Target, a transcriptional regulator protein from Alphaproteobacteria: MDKRSPVRPDSPARPDIEDKTQAERAYRLMREDIVTGALPPDLKLKIEMLRDRYQIGAGPLREALARLSGEYLVQMQGQRGFVVAPMSATDAREIGHLRKIFEADALAQSIPAGDVAWEERVITTYHRLERLELADRQGVEQMSEWERLNHDFHEALVSACASTWLLRMRAMMFRHHERYRRLSRAKTVMTRDIHLEHRALLDAALDRNVDRAAEVIRRHIEHTTNAVVVALARDPDARLWEQATGTD

Starting binder, a 69-residue minibinder: MEEEFDEFWDPEEGRINFEGPYDRILAGFREEKEEPGEDISEEELREIARLYYRYYLRRRRAAEEAAEE

Backbone model:
Amino acid sequence: MDKRSPVRPDSPARPDIEDKTQAERAYRLMREDIVTGALPPDLKLKIEMLRDRYQIGAGPLREALARLSGEYLVQMQGQRGFVVAPMSATDAREIGHLRKIFEADALAQSIPAGDVAWEERVITTYHRLERLELADRQGVEQMSEWERLNHDFHEALVSACASTWLLRMRAMMFRHHERYRRLSRAKTVMTRDIHLEHRALLDAALDRNVDRAAEVIRRHIEHTTNAVVVALARDPDARLWEQATGTD
Amino acid sequence: MEEEFDEFWDPEEGRINFEGPYDRILAGFREEKEEPGEDISEEELREIARLYYRYYLRRRRAAEEAAEE
């Protein structure tokens, strides 16, 4: 029977629309929990536990896990179990290195192509980030909001880039780097130096100065990477340090 | 902060010249409000428009300098 109800469990346009909506919802919820550390590194992800946690069926959950595996946020381990991706200082440095490459190139394509609407998105997202950075004191809620506003600003900067593959790769590196920032609790990400780098990015972007933007973004990512690596070495969070004490 | 608007202040009218590019910029941001669910305040719109207007002035100055060469 073909159903036609919009936004419904078995819509007549597509009986599988509700499954796709639930799979998209599962993906977003799991991704956020992995990135924030609510699902910590190395956690085994059992379907029954995920059903309890999200109130979503097993089919959509398996689809979401497959997507997360394609983004390297989860990985198969041994006998067909998914685990949340591990973390290490070595991996953080590699993520930072690749992020510099992809972000600088995405900016180089975006800045010359940006129109007035792009400029408005860039400056609006910058302003919201600036308000938080200038008014802020340390807190978990402020850090989560900073990560959201930081993501929005950097997304806006590259949003005029036409290369779908570059944007996918860049977004993956950005998300992994965000995960490291959140889990390491690196406090230097909300510093005066980082804020000034955001302002320099805004200036370079709106002045259409590609070379300056690339210089600033590479330095910005390098500073963030160094802060993450230092924080991982000093973080009292036992789950993150178990691999470091075994190797370093 | 006030230096960016001094060239457009009209002392006889006691206000900024509303025929200028600032009014178009501000109107554009009012139409480009954020996604539904979070309204942007008039104060925030004006702050964003002022920040963007600085880049408009920088571009105008750069264009004038290029034309003189």

The site lies on two mostly helical stretches of the target, Glu119 to Arg131 and Arg199 to Arg208. Ile123, Thr124, Tyr126, His127, Leu202 and Leu206 offer surfaces for packing. With them come the acidic Glu119, Glu120, Asp203 and Asp207, and arginines at positions 121, 128, 131, 199 and 208. The starting binder meets this surface with its second and third helices.

All structures and binding effects described here are computed, and none is measured. Each variant is made from the baseline, the best design so far, and compared with it. Replacements are always in the binder.

## Variant 1: position 44

Q: Glu44, in helix 3, rests against target His127 and forms salt bridges with Arg128 and Arg131. What does Glu44→Arg do?

A: Predicted binding is far weaker, and the baseline stands. The variant cannot be placed reliably on the target, so its contacts are unknown. The likely cause is charge reversal, which puts a positive side chain beside the target arginines that the glutamate attracts.

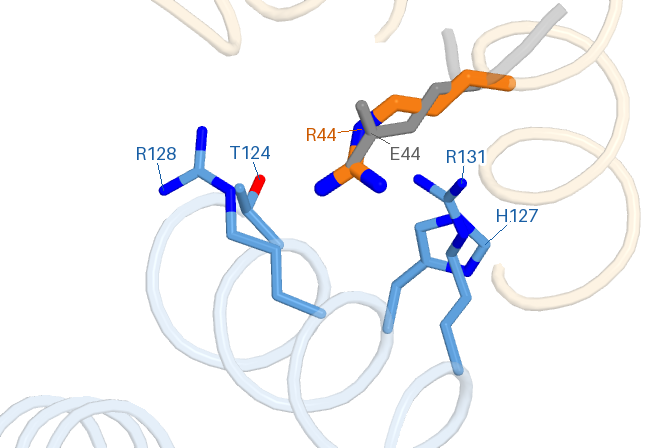
Glu44→Arg is shown with the old side chain in gray, the new one in orange, and target Thr124, His127, Arg128 and Arg131 in blue. In every panel, a dashed line is a polar contact in that particular model; some don't hold up in repeat predictions, and the text doesn't count them.

## Variant 2: positions 32 and 48

Q: Glu32, in helix 2, lies near the similarly charged target Glu120. Ile48, in helix 3, presses against target Thr124 and His127. What follows from Glu32→Trp with Ile48→Ala?

A: Computed binding goes down, and neither replacement is kept. Trp32 reaches target Thr124, but Ala48 only grazes Ile123 and Thr124. The binder also loses Glu47's hydrogen bond to target His127, Tyr55's packing against Ile123 and Arg58's salt bridge with Asp203. Alanine may leave the interface underfilled, although the bulky tryptophan could also be responsible.

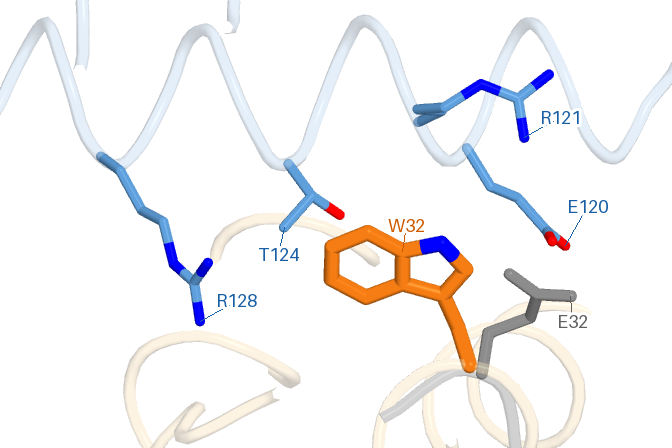
Glu32→Trp is shown with target Glu120, Arg121, Thr124 and Arg128.

## Variant 3: position 32

Q: Binder Glu32 holds its negative charge close to target Glu120. How does Glu32→His fare?

A: Predicted binding is stronger, and this variant becomes the baseline. His32 lies against Glu120 and hydrogen-bonds to it, while binder Tyr55 gains a hydrogen bond to target Arg199. The gain probably comes from exchanging a repelling carboxylate for a ring that can donate a hydrogen bond.

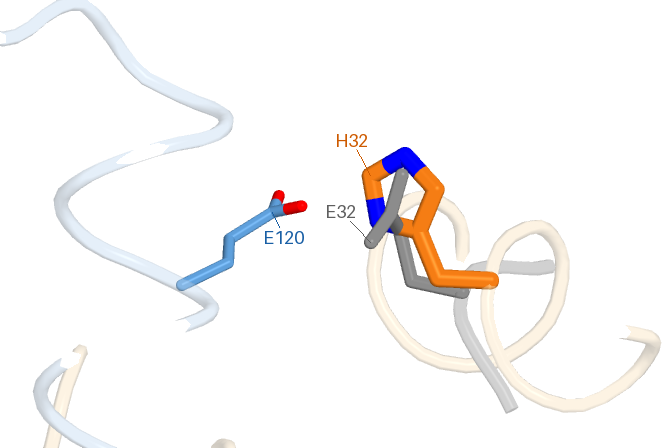
Glu32→His is shown beside target Glu120.

## Variant 4: positions 39, 44, 47 and 51

Q: Asp39, in a binder loop, brushes target Arg128. In helix 3, Glu44 pairs with target Arg128 and Arg131, Glu47 touches and hydrogen-bonds to target His127, and Leu51 sits against target Ile123 and Tyr126. What happens with Asp39→Ile, Glu44→Asp, Glu47→Trp and Leu51→Met together?

A: Computed binding drops sharply, and the baseline is unchanged. No dependable bound arrangement emerges, so contacts cannot identify the cause. Removing acids near an arginine-rich patch and adding bulk beside His127 are both plausible contributors.

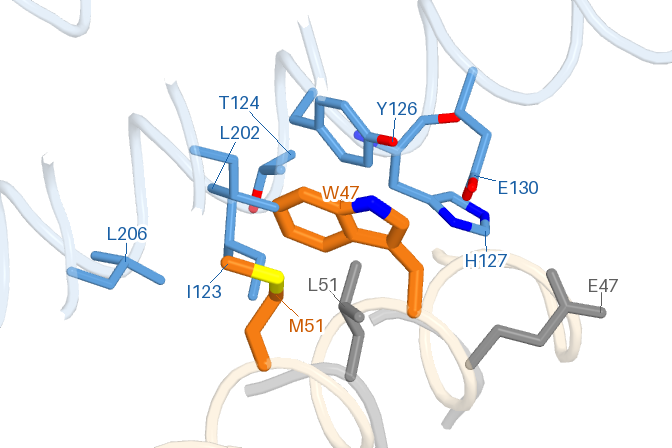
Leu51→Met and Glu47→Trp are overlaid on the earlier design's pose, with target Ile123, Thr124, Tyr126, His127, Glu130, Leu202 and Leu206.

## Variant 5: position 47

Q: Binder Glu47 lies along target His127 and hydrogen-bonds to it. What is the effect of Glu47→Asp, which keeps the charge on a shorter side chain?

A: Predicted binding is about the same, so Glu47 stays. Asp47 hardly reaches His127, and binder Tyr55 loses its hydrogen bond to target Arg199. Neither that bond nor the one to His127 seems to contribute much.

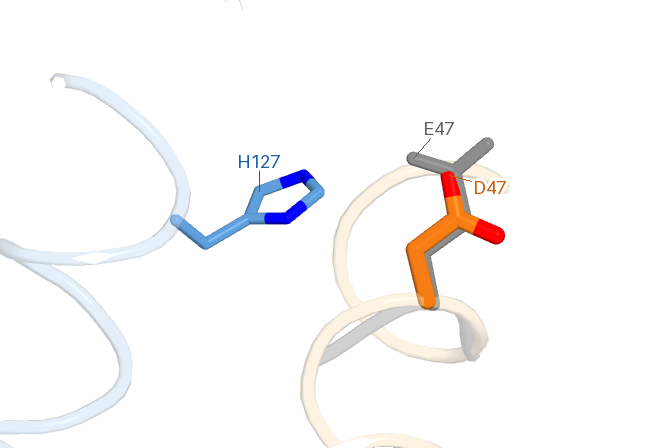
Glu47→Asp is shown beside target His127.

## Variant 6: positions 29 and 48

Q: Phe29, in helix 2, leans on target Glu120 and Ile123, and binder Ile48 on target Thr124 and His127. What comes of Phe29→Tyr with Ile48→Leu?

A: Predicted binding is much weaker, and the pair is dropped. The modelled complex is too uncertain to supply contacts. Both replacements are chemically modest, but an added hydroxyl and a shifted branch point may disturb a close fit. This variant cannot separate their effects.

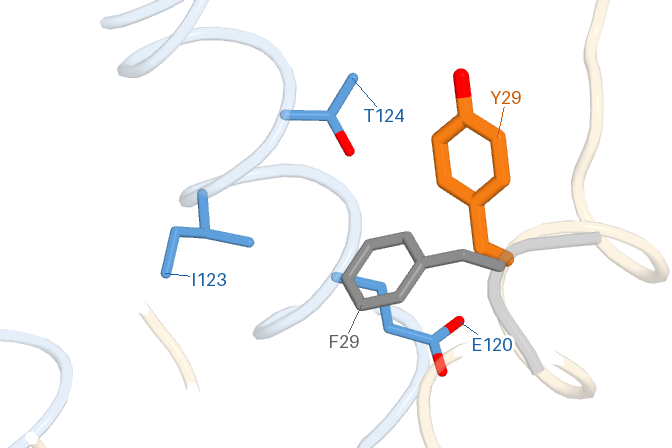
Phe29→Tyr is overlaid on the earlier design's pose, with target Glu120, Ile123 and Thr124.

## Variant 7: positions 23, 32, 38 and 61

Q: His32 touches and hydrogen-bonds to target Glu120. Binder Asp23 in helix 2, Glu38 in a loop and Arg61 in helix 3 have no consistent target partners. What do Asp23→Glu, His32→Asn, Glu38→Pro and Arg61→Glu do together?

A: Computed binding goes down, leaving the baseline in place. Asn32 keeps the hydrogen bond to Glu120 but loses the packing, and the other new residues make no lasting target contact. The histidine ring may therefore matter, though the loop proline or the charge reversal at 61 could also affect the binder's shape.

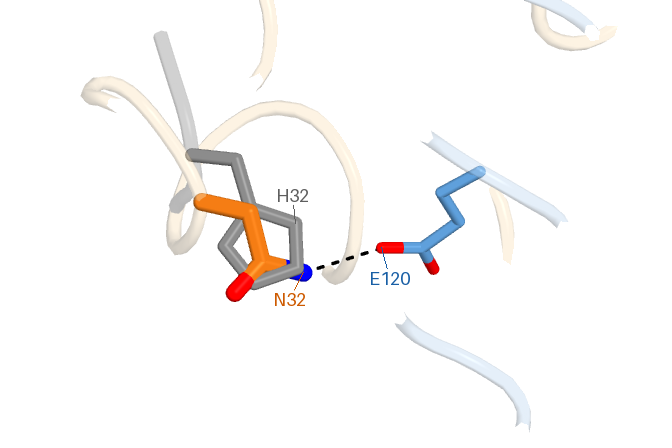
His32→Asn is shown beside target Glu120.

## Variant 8: position 36

Q: Pro36, in helix 2, makes no sustained contact with the target. What does Pro36→Leu do?

A: Computed binding goes up, and Leu36 joins the baseline. It settles against target Glu120, Arg121 and Thr124, while binder Ile48 gains contact with target Ile123. Leucine probably extends the interface by covering the carbon portions of these polar side chains. Removing proline may also steady the helix.

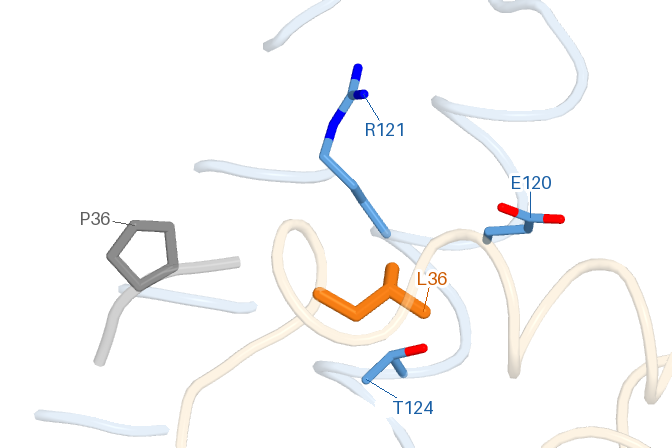
Pro36→Leu is shown with target Glu120, Arg121 and Thr124, the old binder overlaid on the new pose.

## Variant 9: position 55

Q: Tyr55, in helix 3, contacts target Ile123, Leu202, Asp203 and Leu206, and hydrogen-bonds to Arg199 and Asp203. How does Tyr55→Ala fare?

A: Predicted binding is far weaker, and Tyr55 stays. Ala55 retains only the contact with Leu206, and binder Leu36 loses its packing against target Arg121. Tyrosine appears to be an anchor: its ring spans both stretches of the site while its hydroxyl serves polar neighbors, and a methyl group can do neither.

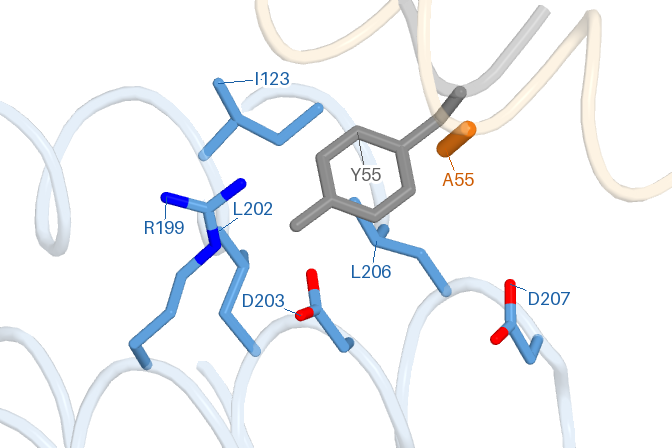
Tyr55→Ala is shown with target Ile123, Arg199, Leu202, Asp203, Leu206 and Asp207.

## Variant 10: position 47

Q: Binder Glu47 meets target His127 through packing and a hydrogen bond. What happens with Glu47→Gln, which keeps the length and removes the charge?

A: Computed binding is essentially unchanged, and the baseline keeps Glu47. Gln47 makes the same contacts with His127. Together with the aspartate result, this suggests that neither the charge nor the full length is essential on its own.

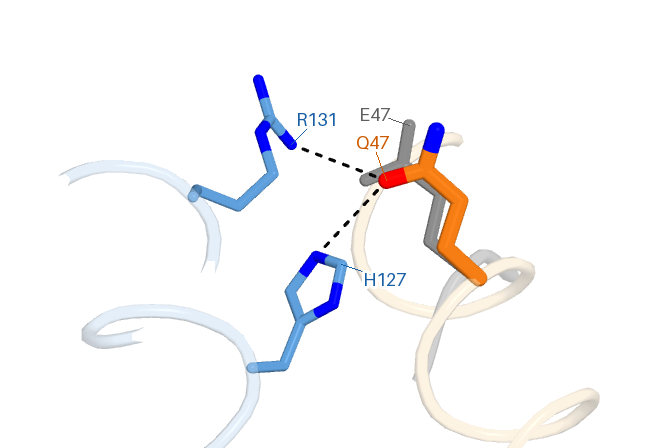
Glu47→Gln is shown with target His127 and Arg131.

## Variant 11: position 29

Q: The ring of binder Phe29 rests on target Glu120 and Ile123. What does Phe29→Tyr do by itself?

A: Predicted binding is weaker, so the baseline holds. Tyr29 stays against Glu120 and hydrogen-bonds to its backbone, but no longer covers Ile123. Binder Tyr55 also loses Ile123, while binder Tyr52 gains contact with Glu120. With these neighbors, the new hydrogen bond apparently fails to repay the lost nonpolar packing.

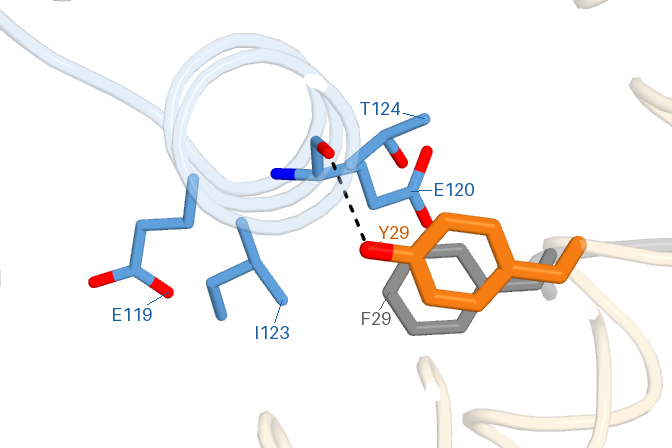
Phe29→Tyr is shown with target Glu119, Glu120, Ile123 and Thr124.

## Variant 12: position 36

Q: Binder Leu36 lies across target Glu120, Arg121 and Thr124. What is the effect of Leu36→Met?

A: Computed binding goes down, and Leu36 is retained. Met36 finds no stable contact, and binder Ile48 loses its packing against target Ile123. Nonpolar character alone seems insufficient here: branched leucine may sit on this surface more readily than flexible methionine.

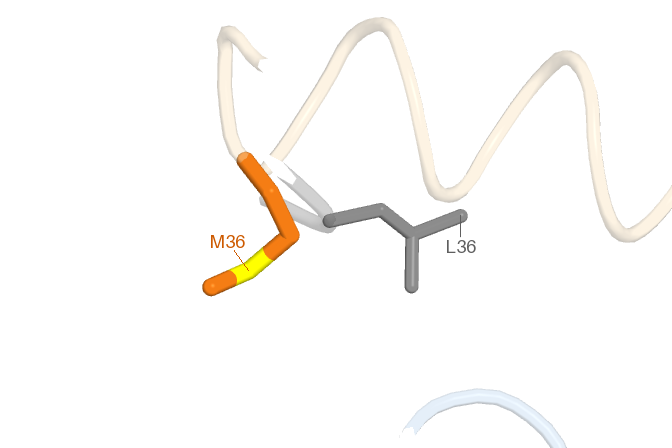
Leu36→Met is shown with the old binder overlaid on the new pose and no target residue near enough to draw.

## Variant 13: position 55

Q: Binder Tyr55 sits among target Ile123, Leu202, Asp203 and Leu206, with hydrogen bonds to Arg199 and Asp203. What follows from Tyr55→Arg?

A: Predicted binding is weaker, and the tyrosine remains. Arg55 forms salt bridges with target Asp203 and Asp207 but packs only against Leu206. Meanwhile, binder Arg58 loses its bridge to Asp207. The new arginine probably competes with its neighbor while giving up much of the ring's nonpolar contact.

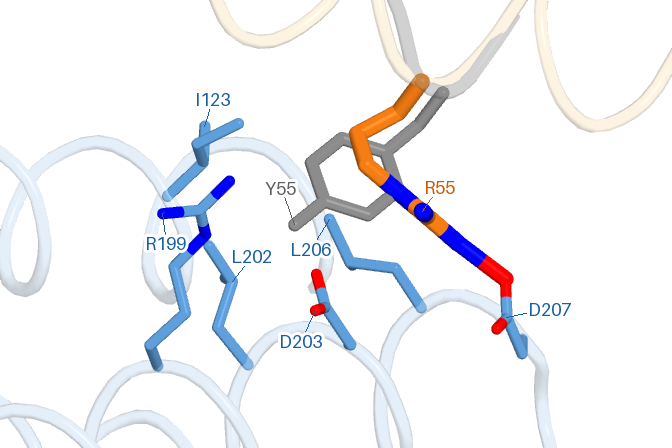
Tyr55→Arg is shown with target Ile123, Arg199, Leu202, Asp203, Leu206 and Asp207.

## Variant 14: positions 51 and 55

Q: Binder Leu51 touches target Ile123 and Tyr126. One turn along, Tyr55 engages target Ile123, Arg199, Leu202, Asp203 and Leu206. How does Leu51→Tyr with Tyr55→Arg fare?

A: Computed binding falls steeply, and neither replacement is adopted. The binder has no trustworthy placement on the target. Since Arg55 alone costs less on the same baseline, Tyr51 appears to add to the loss, perhaps because its ring is too large for the space leucine fills.

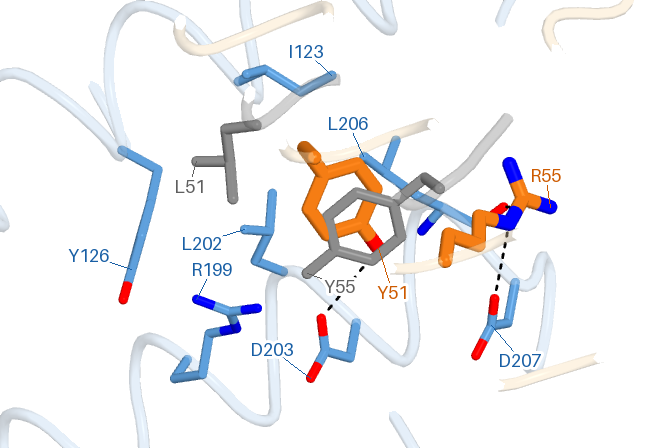
Tyr55→Arg and Leu51→Tyr are shown with target Ile123, Tyr126, Arg199, Leu202, Asp203, Leu206 and Asp207.

## Variant 15: positions 40 and 69

Q: Ile40, in the loop before helix 3, skims target Thr124 and Arg128. Glu69, at the binder's C-terminus, has no regular target contact. What do Ile40→Leu and Glu69→Ala do?

A: Predicted binding is stronger, and both enter the baseline. Leu40 now packs against Thr124 and Arg128, and the salt bridge to Arg128 passes from binder Glu44 to Asp39. Ala69 still has no partner. A better-fitting loop is the likelier explanation, although neither replacement is tested alone.

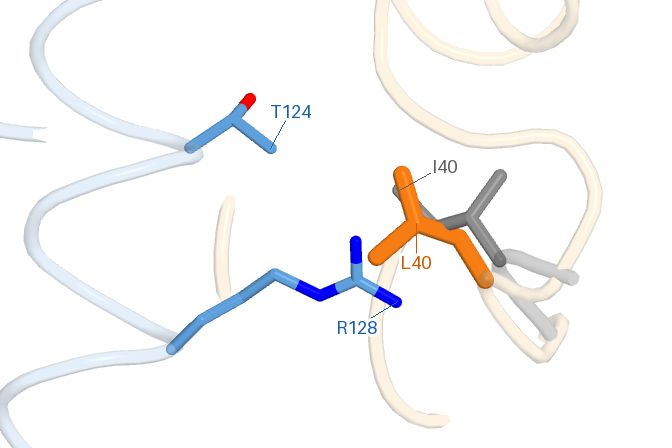
Ile40→Leu is shown with target Thr124 and Arg128.

## Variant 16: positions 29, 44, 48 and 52

Q: Phe29 contacts target Glu120 and Ile123, and Glu44 lies against target Arg131 in a salt bridge. Ile48 covers target Ile123, Thr124 and His127. Tyr52, in helix 3, touches target Glu119 and Ile123 and hydrogen-bonds to Glu119. What comes of combining Phe29→Tyr, Glu44→Asp, Ile48→Met and Tyr52→His?

A: Computed binding goes up, and all four are carried forward. Asp44 keeps the Arg131 bridge and adds packing and a hydrogen bond to His127. Met48 and His52 preserve their predecessors' contacts, while Tyr29 rests only on Glu120. Binder Leu36 gains a backbone hydrogen bond to target Arg128 but leaves Glu120. Binder Leu40 loses its packing against Thr124, and binder Glu47 its hydrogen bond to His127.

Tyr29 alone weakens predicted binding in variant 11, so the other changes may outweigh or accommodate it. The contacts do not single out which is responsible.

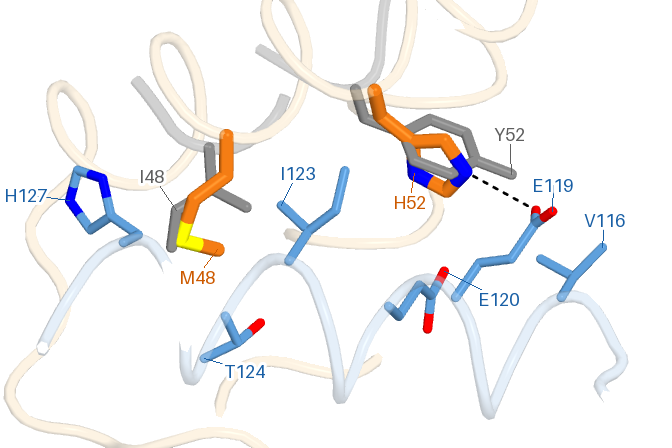
Ile48→Met and Tyr52→His are shown with target Val116, Glu119, Glu120, Ile123, Thr124 and His127.

## Variant 17: position 41

Q: Ser41, in the loop before helix 3, has no persistent target contact. What does Ser41→Thr do?

A: Predicted binding stays about level, and Ser41 is kept. Thr41 does not engage the target either, so its extra methyl group presumably has little to act on.

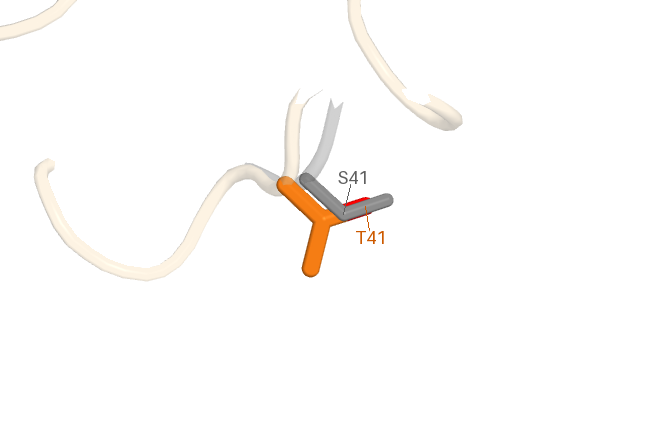
Ser41→Thr is shown with no target residue near enough to draw.

## Variant 18: position 2

Q: Pro2, in the loop at the binder's N-terminus, has no consistent target partner in view of its place in the chain, and the baseline's Glu2 has none either. What is the effect of Glu2→Pro?

A: Computed binding is about the same, and Glu2 stays. Binder Leu36 regains contact with target Glu120, to no evident benefit. Position 2 probably matters little because it lies outside the interface.

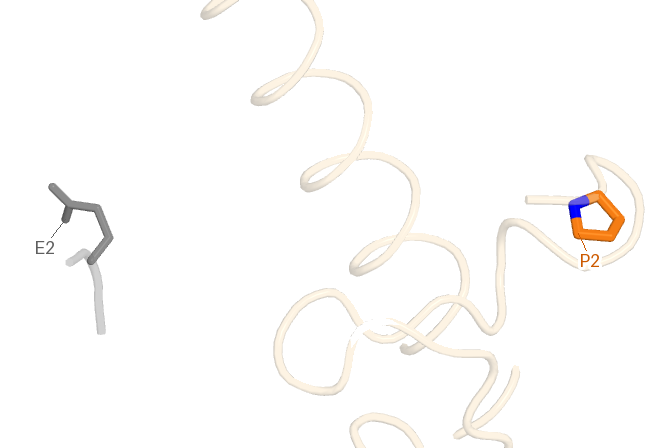
Glu2→Pro is shown with the old binder overlaid on the new pose and no target residue near enough to draw.

## The final design

Variant 16 is the best design overall, with a confidently modelled interface and far stronger predicted binding than the start. It carries Phe29→Tyr, Glu32→His, Pro36→Leu, Ile40→Leu, Glu44→Asp, Ile48→Met, Tyr52→His and Glu69→Ala.

Final sequence: MEEEFDEFWDPEEGRINFEGPYDRILAGYREHKEELGEDLSEEDLREMARLHYRYYLRRRRAAEEAAEA

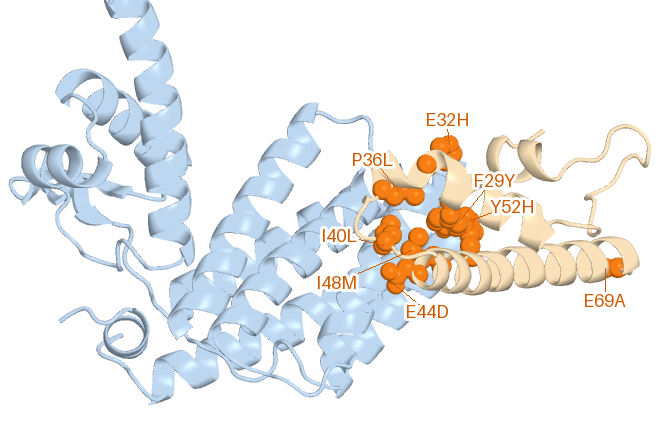
The whole final complex is shown with the target in pale blue, the binder in pale orange, and side chains that differ from the start as orange spheres.

## What this target wants

The predictions favor close packing around target Ile123, supplied by binder Met48, Leu51, His52 and Tyr55. The clearest case is tyrosine at 55, which also covers target Leu202 and Leu206 and hydrogen-bonds to Asp203. Leucine at 51, a sizeable nonpolar residue at 48 and a ring at 52 that hydrogen-bonds to target Glu119 are supported only by combined replacements.

Beside this core, they favor histidine at binder position 32, facing target Glu120, and leucine at 36, against target Arg121 and Thr124. Leucine at 40 probably helps too. The favored design also matches charges: binder acids at 39, 44 and 47 meet target Arg128 or Arg131, binder Arg58 meets target Asp203 and Asp207, and binder Arg59 meets target Glu119. Position 47 tolerates aspartate or glutamine where tested.

The predictions argue against arginine at binder position 44, glutamate at 32, proline or methionine at 36, alanine or arginine at 55, and probably tyrosine at 51. They also caution against trading packing on target Ile123 for a new polar contact. Tyrosine at 29 is disfavored alone yet present in the best design, so replacements around this core are best judged together with their neighbors.